The target is a DUF3168 domain-containing protein from Kribbella, possibly one domain of it: MALSATRTAIAAALSAVDGVTGYVARPTVWGSGDAVVFLDRLEKVEGVITQATWRIVLLLSGDEGVAIDQLDTLFDPIIEATRSEIFIDSASPELIPSEGGPMTAIVFLARSE

The starting design is a nanobody, numbered sequentially along the chain: EVQLVESGGGLVQAGGSLRLSCAASGRTDSIYYMGWFRQAPGKERTFVARIRWDDGSTYYADSVKGRFTISRDNAKNTVYLQMNSLKPEDTAIYYCAAVVRINDGRFQNYWGQGTQVTVSS

Co-folded model of the target and the binder:
């Protein structure tokens, strides 16, 4: 099992997408287009296989309309860029606290095999 | 802090071949991926192929599998794209890209200026 190597590969793959910068650790300044890769959980599947679930938090602009426009542009490229490493199960909006108030993020939940 | 210079583009007939090259310079010791994207007129830039710098593993878009081959020369910090069985829909500006590991756990993508590939029917 190579969790650190997988997280690194996901972050690097995210950075191949125009407008996205991938991180393996939360940056000091988290701005629009920054995507941080977190391990969500480890679980046994059918008692034999350990499966890792990843939480990718992509910060978008604070304006909801602009954030949806960004997602329209970024969703398919992100799926394509990362599919060699993970299978993305869902994408959900969340508000992330920041010094200037909440910012819109998209949280992708994904599995690695 | 990484500079990329593409070469090898041009005009070719359908069914023909071209080989693109991209030389990287600057802070090249932290390159994680190198690869190729392309942009057809009026369309967004799309992924073509990439190679992981440390182990040479490759990944291709479905539209180019079996026709294009990405390879590298570590000594020259150069990536190549061999394009065979070219089709008119391969017409695009081809961009070299490098994904570099930066301090603080960040990965940054750098782009070349692009090289035009035109495939005539």
């Amino acid at each position: 099992m190579a969790l650190s190597a997988t997280r690194t590969a996901i972050a690097a793959a995210l950075s191949a997408v125009d407008g996205v910068t991938g991180y393996v650790a939360r940056p000091t300044v988290w701005g629009s287009g920054d995507a941080v890769v977190f391990l969500d959980r480890l679980e046994k599947v059918e008692g034999v296989i350990t499966q890792a679930t990843w939480r990718i938090v992509l910060l978008l602009s604070g304006d909801e309309g602009v954030a949806i426009d960004q997602l329209d542009t970024l969703f398919d490229p992100i799926i394509e860029a990362t599919r060699s490493e993970i299978f993305i199960d869902s994408a959900s909006p969340e508000l992330i606290p920041s010094e200037g108030g909440p910012m819109t993020a998209i949280v992708f939940l994904a599995r690695s095999e | 802090e990484v500079q990329l210079v593409e070469s090898g583009g041009g005009l070719v007939q359908a069914g023909g071949s071209l080989r693109l090259s991209c030389a990287a310079s600057g802070r090249t010791d932290s390159i994680y991926y190198m690869g190729w994207f392309r942009q057809a007129p009026g369309k967004e830039r799309t992924f073509v192929a990439r190679i992981r710098w440390d182990d040479g593993s490759t990944y291709y878009a479905d539209s180019v599998k079996g026709r294009f081959t990405i390879s590298r020369d570590n000594a020259k910090n150069t990536v190549y794209l061999q394009m065979n069985s070219l089709k008119p829909e391969d017409t695009a500006i081809y961009y070299c890209a490098a994904v570099v590991r930066i301090n603080d756990g960040r990965f940054q993508n750098y782009w070349g200026q692009g090289t035009q590939v035109t495939v005539s029917s």

All structures and effects on binding described here are a model's predictions, presumably sensible but never measured.

## Variant 1: position 109

The first mutation is p.Asn109Leu, in the binder's CDR3. Asn109 hydrogen-bonds to the backbone of the target's helix residues Ser15 and Ala16.

Predicted affinity decreases, and the starting design stays. The model cannot place this variant with confidence, so there are no new contacts to read. A leucine side chain cannot form hydrogen bonds, which may matter in this design as it stands.

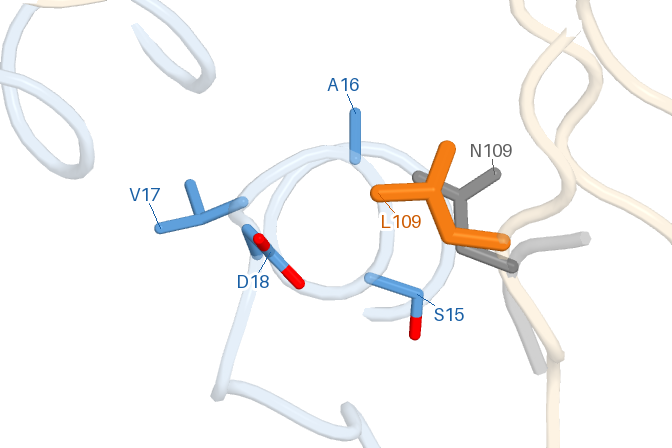
Close-up of p.Asn109Leu near target Ser15 to Asp18, with the old side chain gray, the new one orange and the target's residues blue. Only one of the repeated predictions is pictured each time, with dashes for its possible hydrogen bonds; only those that persist from model to model count as bonds in the text.

## Variant 2: position 105

The mutation p.Gly105Ile adds a side chain to CDR3 where the only contact is a backbone-to-backbone hydrogen bond with target Val24.

This variant is superior by the score and becomes the best design so far. Ile105 keeps that bond and packs against target Tyr23, Val24, Ala25 and Pro27. Covering this largely nonpolar patch probably outweighs two losses: binder Arg45's salt bridge to target Asp18, and binder Asn109's hydrogen bond to target Ser15.

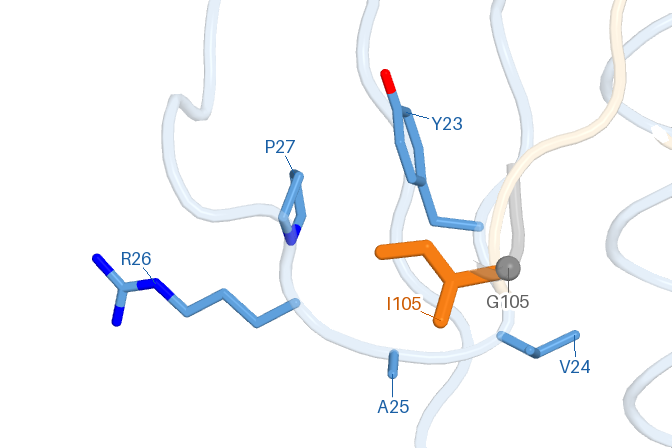
The p.Gly105Ile mutation beside target residues Tyr23 to Pro27.

## Variant 3: position 107

Next, p.Phe107Tyr adds a hydroxyl to a CDR3 ring. Phe107 lies against Thr8, Ala11 and Ala12 on the target's helix, while its backbone hydrogen-bonds to target Ser15 and Gly22.

Predicted affinity is essentially unchanged, so Phe107 stays. Tyrosine makes the same contacts, suggesting that the ring does the packing and the hydroxyl is merely tolerated.

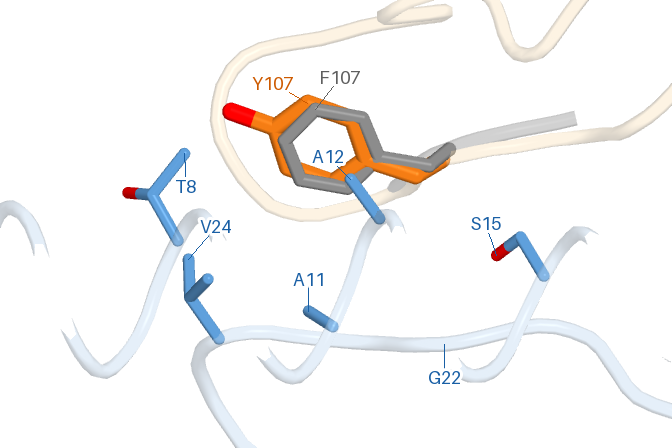
The p.Phe107Tyr mutation with target Thr8, Ala11, Ala12, Ser15 and Gly22.

## Variant 4: positions 59 and 107

This variant combines p.Tyr59Val in CDR2 with p.Phe107Thr. Binder Tyr59 rests against target Ser84, and binder Phe107 covers target Thr8, Ala11 and Ala12.

Predicted affinity falls sharply, and neither mutation is kept. No reliable binding pose emerges. Replacing two aromatic rings with short, branched side chains plausibly strips packing from two parts of the interface, though their separate costs are unknown.

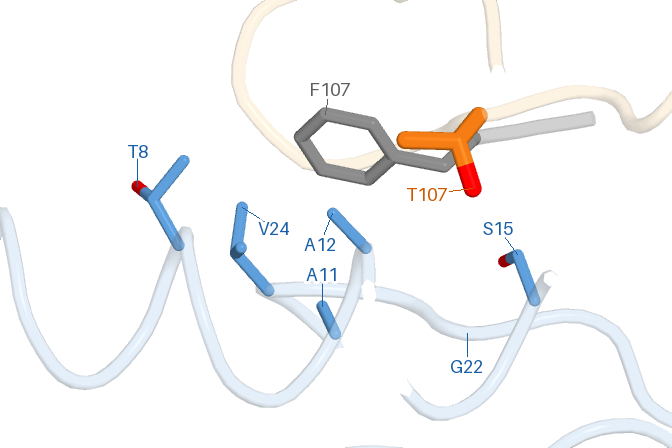
The p.Phe107Thr mutation, laid onto the earlier design's pose, near target Thr8, Ala11 and Ala12.

## Variant 5: positions 33 and 105

Here p.Tyr33Ser in CDR1 accompanies p.Ile105Tyr. Binder Tyr33 packs on target Ala12 and Ala13 and hydrogen-bonds to target Glu85; binder Ile105 covers the target patch from Tyr23 to Pro27.

The pair is far inferior by the score and is dropped. The model is unsure how the proteins meet. Serine may leave the alanines uncovered, or tyrosine may be too bulky at 105, or both.

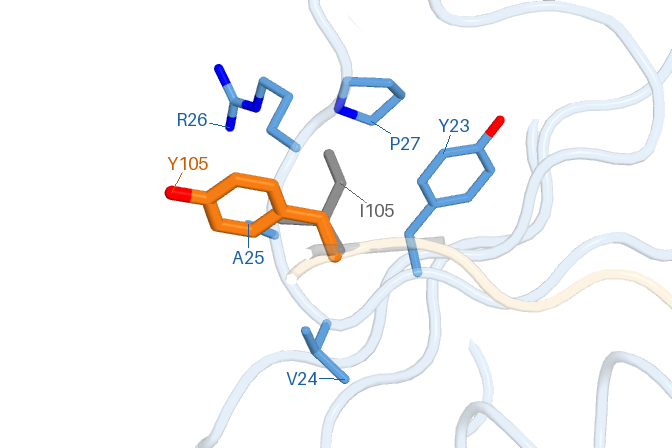
The p.Ile105Tyr mutation beside target residues Tyr23 to Pro27.

## Variant 6: position 101

The mutation p.Arg101Tyr alters a CDR3 residue that only grazes target Thr8 and Val24.

A large decrease in predicted affinity follows, so Arg101 stays. Tyr101 finds no consistent contact with the target, although binder Arg106 gains a hydrogen bond to target Tyr23. The contacts do not explain the drop; arginine might support the loop's shape or supply useful charge.

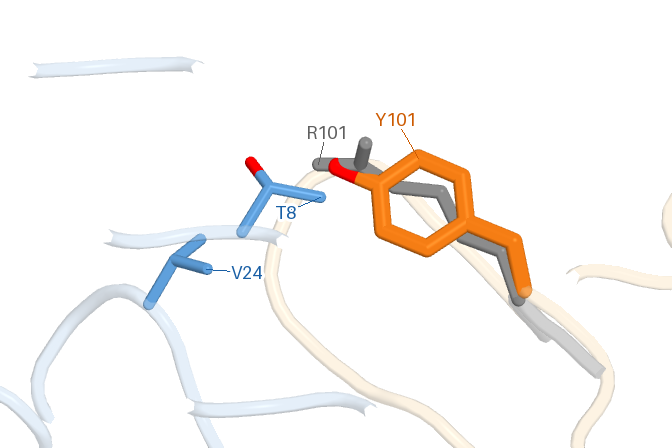
The p.Arg101Tyr mutation with target Thr8 and Val24.

## Variant 7: positions 33 and 99

Two mutations come together, p.Tyr33Asp and, in CDR3, p.Val99Asn. Binder Tyr33 touches target Ala12, Ala13 and Glu85, while binder Val99 packs against target Ala12, Ser15 and Ala16.

Predicted affinity decreases steeply, and both are discarded. The complex has no trustworthy pose. The helix's alanine methyl groups offer polar side chains nothing to hydrogen-bond with, and aspartate might also repel target Glu85. Neither mutation can be blamed alone.

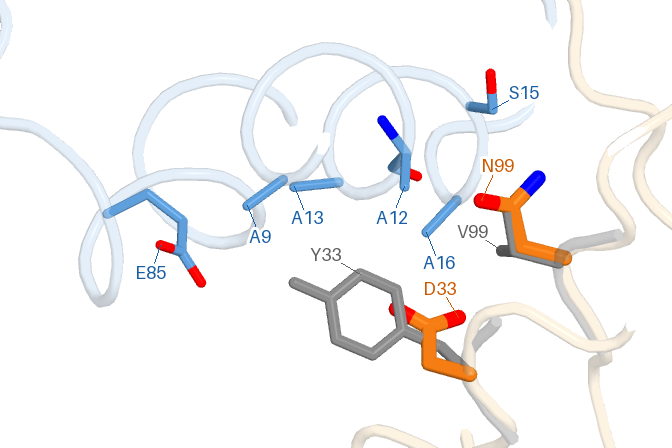
The p.Val99Asn and p.Tyr33Asp mutations, laid onto the earlier design's pose, near target Ala12, Ala13, Ser15, Ala16 and Glu85.

## Variant 8: position 106

With p.Arg106Ile, a branched, nonpolar residue replaces a long, charged one in CDR3. Arg106 lies along Thr21 and Tyr23 on a target strand.

By the score this variant is inferior, and it is set aside. Ile106 touches target Tyr23 but not Thr21. Its branching close to the backbone may sit awkwardly between binder residues 105 and 107, whose backbones both hydrogen-bond to the target.

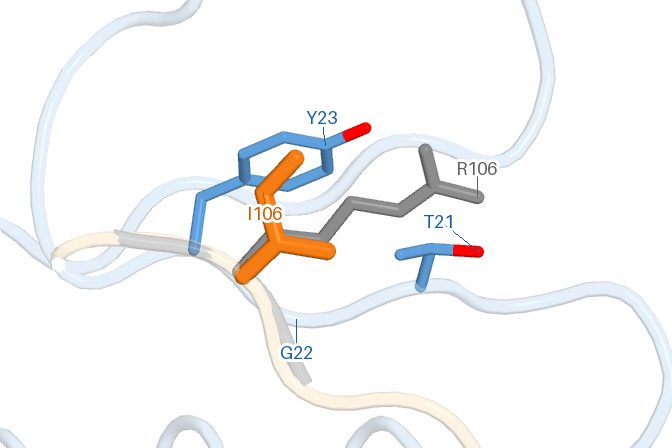
The p.Arg106Ile mutation opposite target Thr21, Gly22 and Tyr23.

## Variant 9: position 106

The mutation p.Arg106Gly removes the side chain that rests on target Thr21 and Tyr23.

Predicted affinity holds about level, and the best design so far keeps Arg106. Glycine only brushes target Gly22 and Tyr23. Arginine's packing therefore seems dispensable, and isoleucine's cost more likely comes from an awkward shape than from the missing contact.

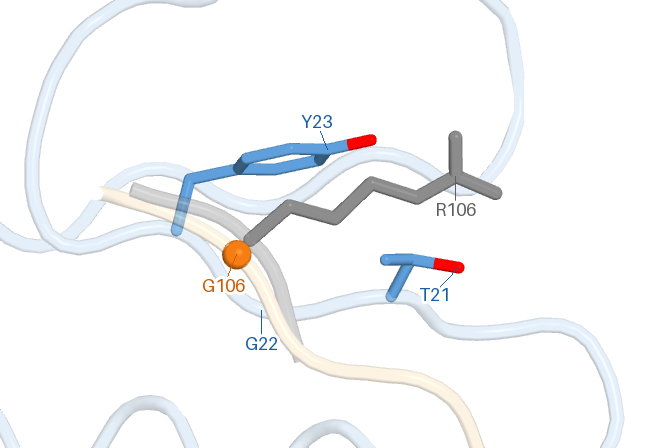
The p.Arg106Gly mutation opposite target Thr21, Gly22 and Tyr23.

## Variant 10: position 109

The mutation p.Asn109Leu returns, now in a binder carrying Ile105. Here Asn109 packs on target Ala16 and hydrogen-bonds to its backbone.

Predicted affinity increases, making this the best design so far. Leu109 packs on target Ala16, a natural nonpolar pairing. Elsewhere, binder Tyr33 loses its bond to target Glu85, and binder Phe37 and Phe107 lose contact with target Ala16 and Thr8, respectively.

The only sequence difference from variant 1 is Ile105. Perhaps it steadies CDR3 enough that asparagine, already down one hydrogen bond, becomes replaceable. A mutation's effect can depend on its background.

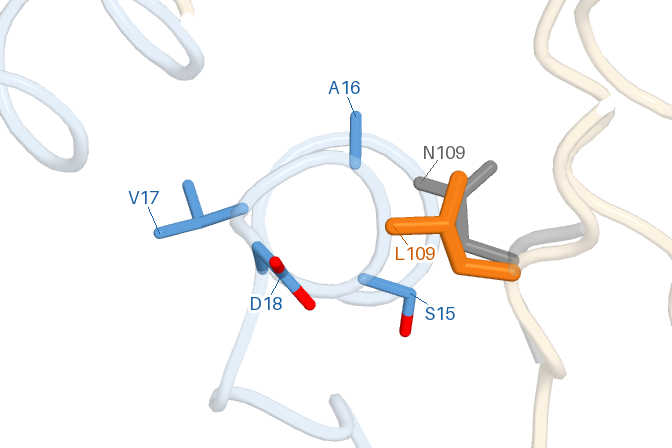
The p.Asn109Leu mutation near target residues Ser15 to Asp18.

## Variant 11: positions 33 and 106

This variant pairs p.Tyr33Phe with p.Arg106Lys. Binder Tyr33 now contacts just target Ala12 and Ala13, and binder Arg106 lies along target Thr21 and Tyr23.

The combination is superior by the score, and both mutations carry forward. Each new residue keeps its predecessor's packing. Binder Tyr59 gains packing on target Arg83, while binder Phe107 regains target Thr8 and shows a backbone hydrogen bond to target Ser15. Shedding an unpaired hydroxyl may help, as may the slimmer lysine, but the credit cannot be divided.

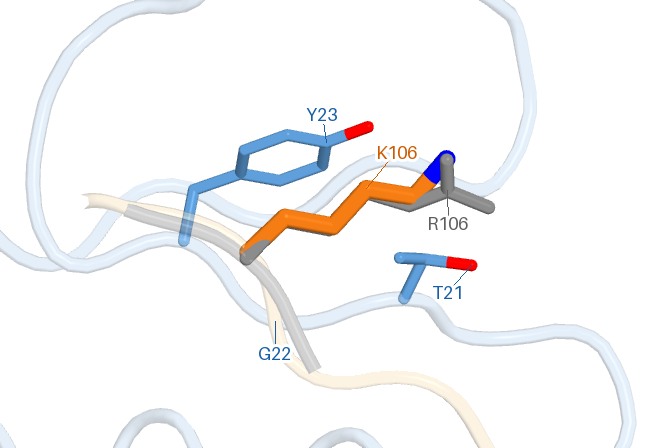
The p.Arg106Lys mutation opposite target Thr21, Gly22 and Tyr23.

## Variant 12: position 105

The mutation p.Ile105Asn puts an amide where isoleucine packs on target Tyr23, Val24, Ala25 and Pro27.

Predicted affinity decreases, so Ile105 remains. Asn105 retains the backbone bond to target Val24 but packs only on Tyr23 and Ala25. Binder Phe107 now packs on target Ser15 but loses both backbone hydrogen bonds, and binder Tyr59 loses its packing on target Arg83. A nonpolar side chain here appears to help seat the neighbouring loop residues too.

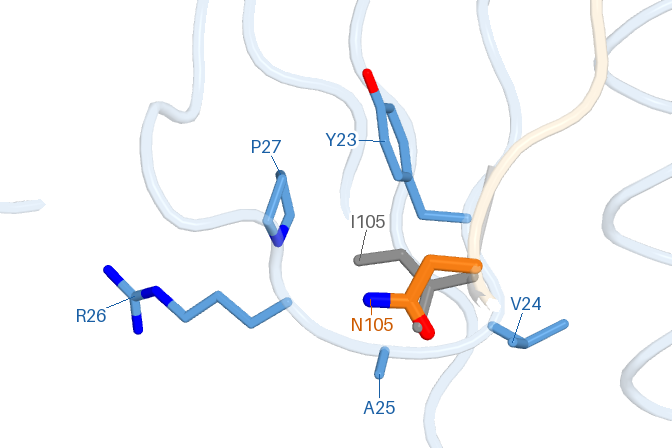
The p.Ile105Asn mutation beside target residues Tyr23 to Pro27.

## Variant 13: position 33

In p.Phe33Ile, an aliphatic side chain replaces the binder ring that spans target Ala12 and Ala13.

The result is inferior by the score, and Phe33 is retained. Ile33 reaches only target Ala12. Binder Arg50 gains contacts with target Glu80 and Ala81, and binder Arg52 forms a salt bridge with target Glu85. However, binder Asp62 loses its salt bridge to target Arg83, and binder Trp111 its packing on target Asp18. Being nonpolar seems insufficient here without a ring's reach.

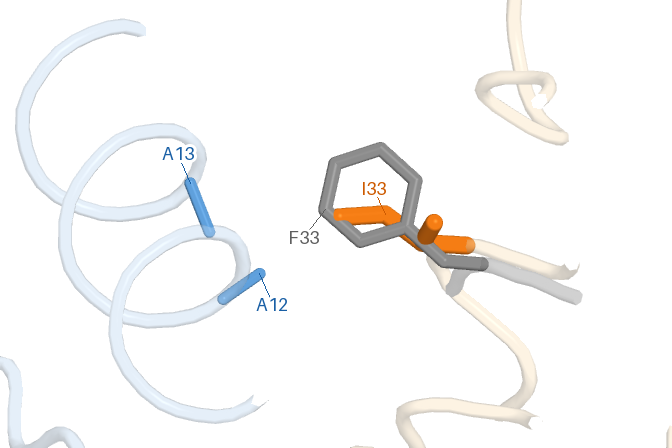
The p.Phe33Ile mutation with target Ala12 and Ala13.

## Variant 14: position 109

The mutation p.Leu109Thr introduces a small polar residue where leucine rests on target Ala16.

Predicted affinity goes down, and Leu109 stays. Thr109 hydrogen-bonds to the backbone of target Ser15 but gives up the Ala16 packing. Binder Tyr59 and Trp111 also stop packing on target Arg83 and Asp18, respectively. With Ile105 present, nonpolar contact here seems worth more than a hydrogen bond.

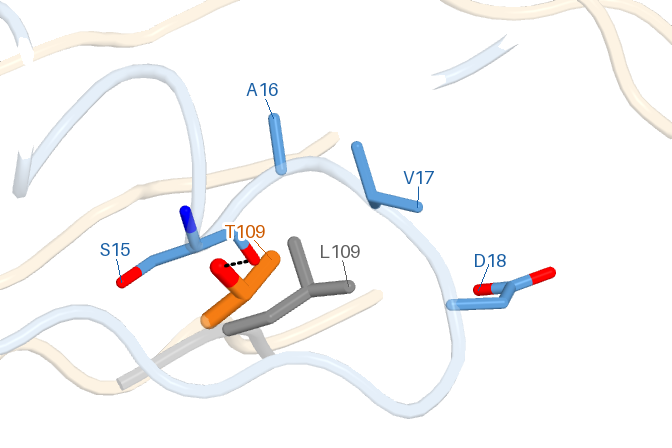
The p.Leu109Thr mutation near target residues Ser15 to Asp18.

## Variant 15: position 106

With p.Lys106Gln, a neutral amide replaces the lysine lying along target Thr21 and Tyr23.

This variant proves inferior by the score and is not kept. Gln106 preserves both contacts and adds a hydrogen bond to target Tyr23, yet binder Phe107 loses its backbone bonds to target Ser15 and Gly22. The new bond may pull the loop out of line. Loss of charge alone is a weak explanation, since glycine was tolerated earlier.

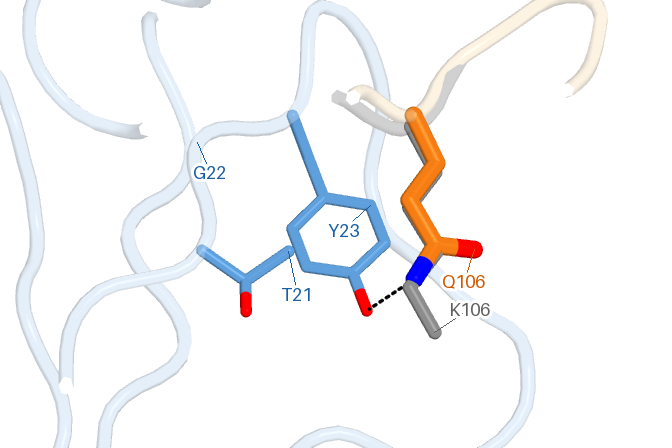
The p.Lys106Gln mutation opposite target Thr21, Gly22 and Tyr23.

## Variant 16: position 107

The mutation p.Phe107His changes the binder ring that packs on target Thr8, Ala11 and Ala12, at the residue whose backbone bonds to target Ser15 and Gly22.

Predicted affinity decreases greatly, and Phe107 stays. His107 keeps only the Ala12 packing and the Ser15 bond. Its smaller, more polar ring probably fills this site poorly, whereas tyrosine preserves the six-carbon ring and its contacts.

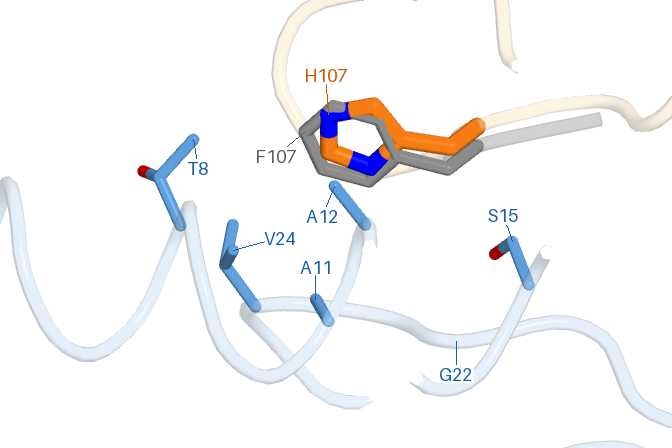
The p.Phe107His mutation with target Thr8, Ala11, Ala12, Ser15 and Gly22.

## What this target wants

The best design overall is variant 11, carrying p.Tyr33Phe, p.Gly105Ile, p.Arg106Lys and p.Asn109Leu. Its interface is confidently modelled, and its predicted affinity is far above that of the starting design.

Its sequence is: EVQLVESGGGLVQAGGSLRLSCAASGRTDSIYFMGWFRQAPGKERTFVARIRWDDGSTYYADSVKGRFTISRDNAKNTVYLQMNSLKPEDTAIYYCAAVVRINDIKFQLYWGQGTQVTVSS

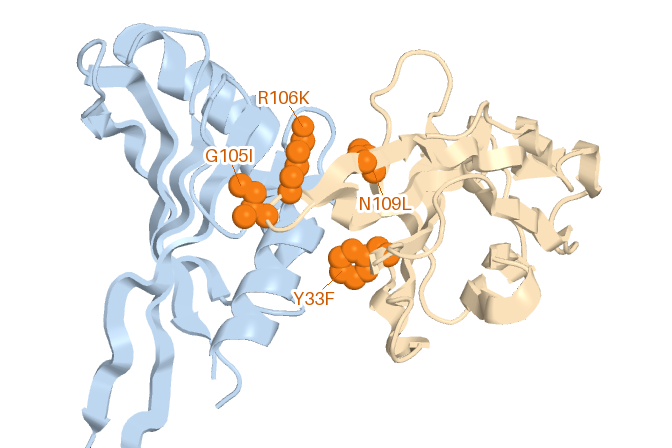
The whole final complex, with the target pale blue, the binder pale orange and the side chains that differ from the start as orange spheres.

The predictions favor nonpolar cover for the target's alanine-rich helix, from Thr8 to Ala16. That means phenylalanine or tyrosine at binder position 107, an aromatic ring at 33, and leucine at 109 once Ile105 is present. Binder Tyr32 and Val99 complete this surface, though neither is tested alone.

Along target Thr21 to Pro27, they favor isoleucine at binder position 105 and intact backbone hydrogen bonds from 105 and 107. Lysine or arginine suits position 106, and glycine is tolerated.

Other contacts surround this core. Binder Arg45 and Trp111 meet target Asp18, while binder Phe47, Arg50, Tyr59 and Asp62 engage the target between Glu80 and Ser84. Their individual worth is untested, as is the effect of binder Lys65 lying near the like-charged target Arg83.

The predictions argue against smaller or more polar replacements at the main packing positions, isoleucine or glutamine at 106, and tyrosine in place of Arg101. They also give little reason to trade packing or backbone bonds for an extra side-chain hydrogen bond.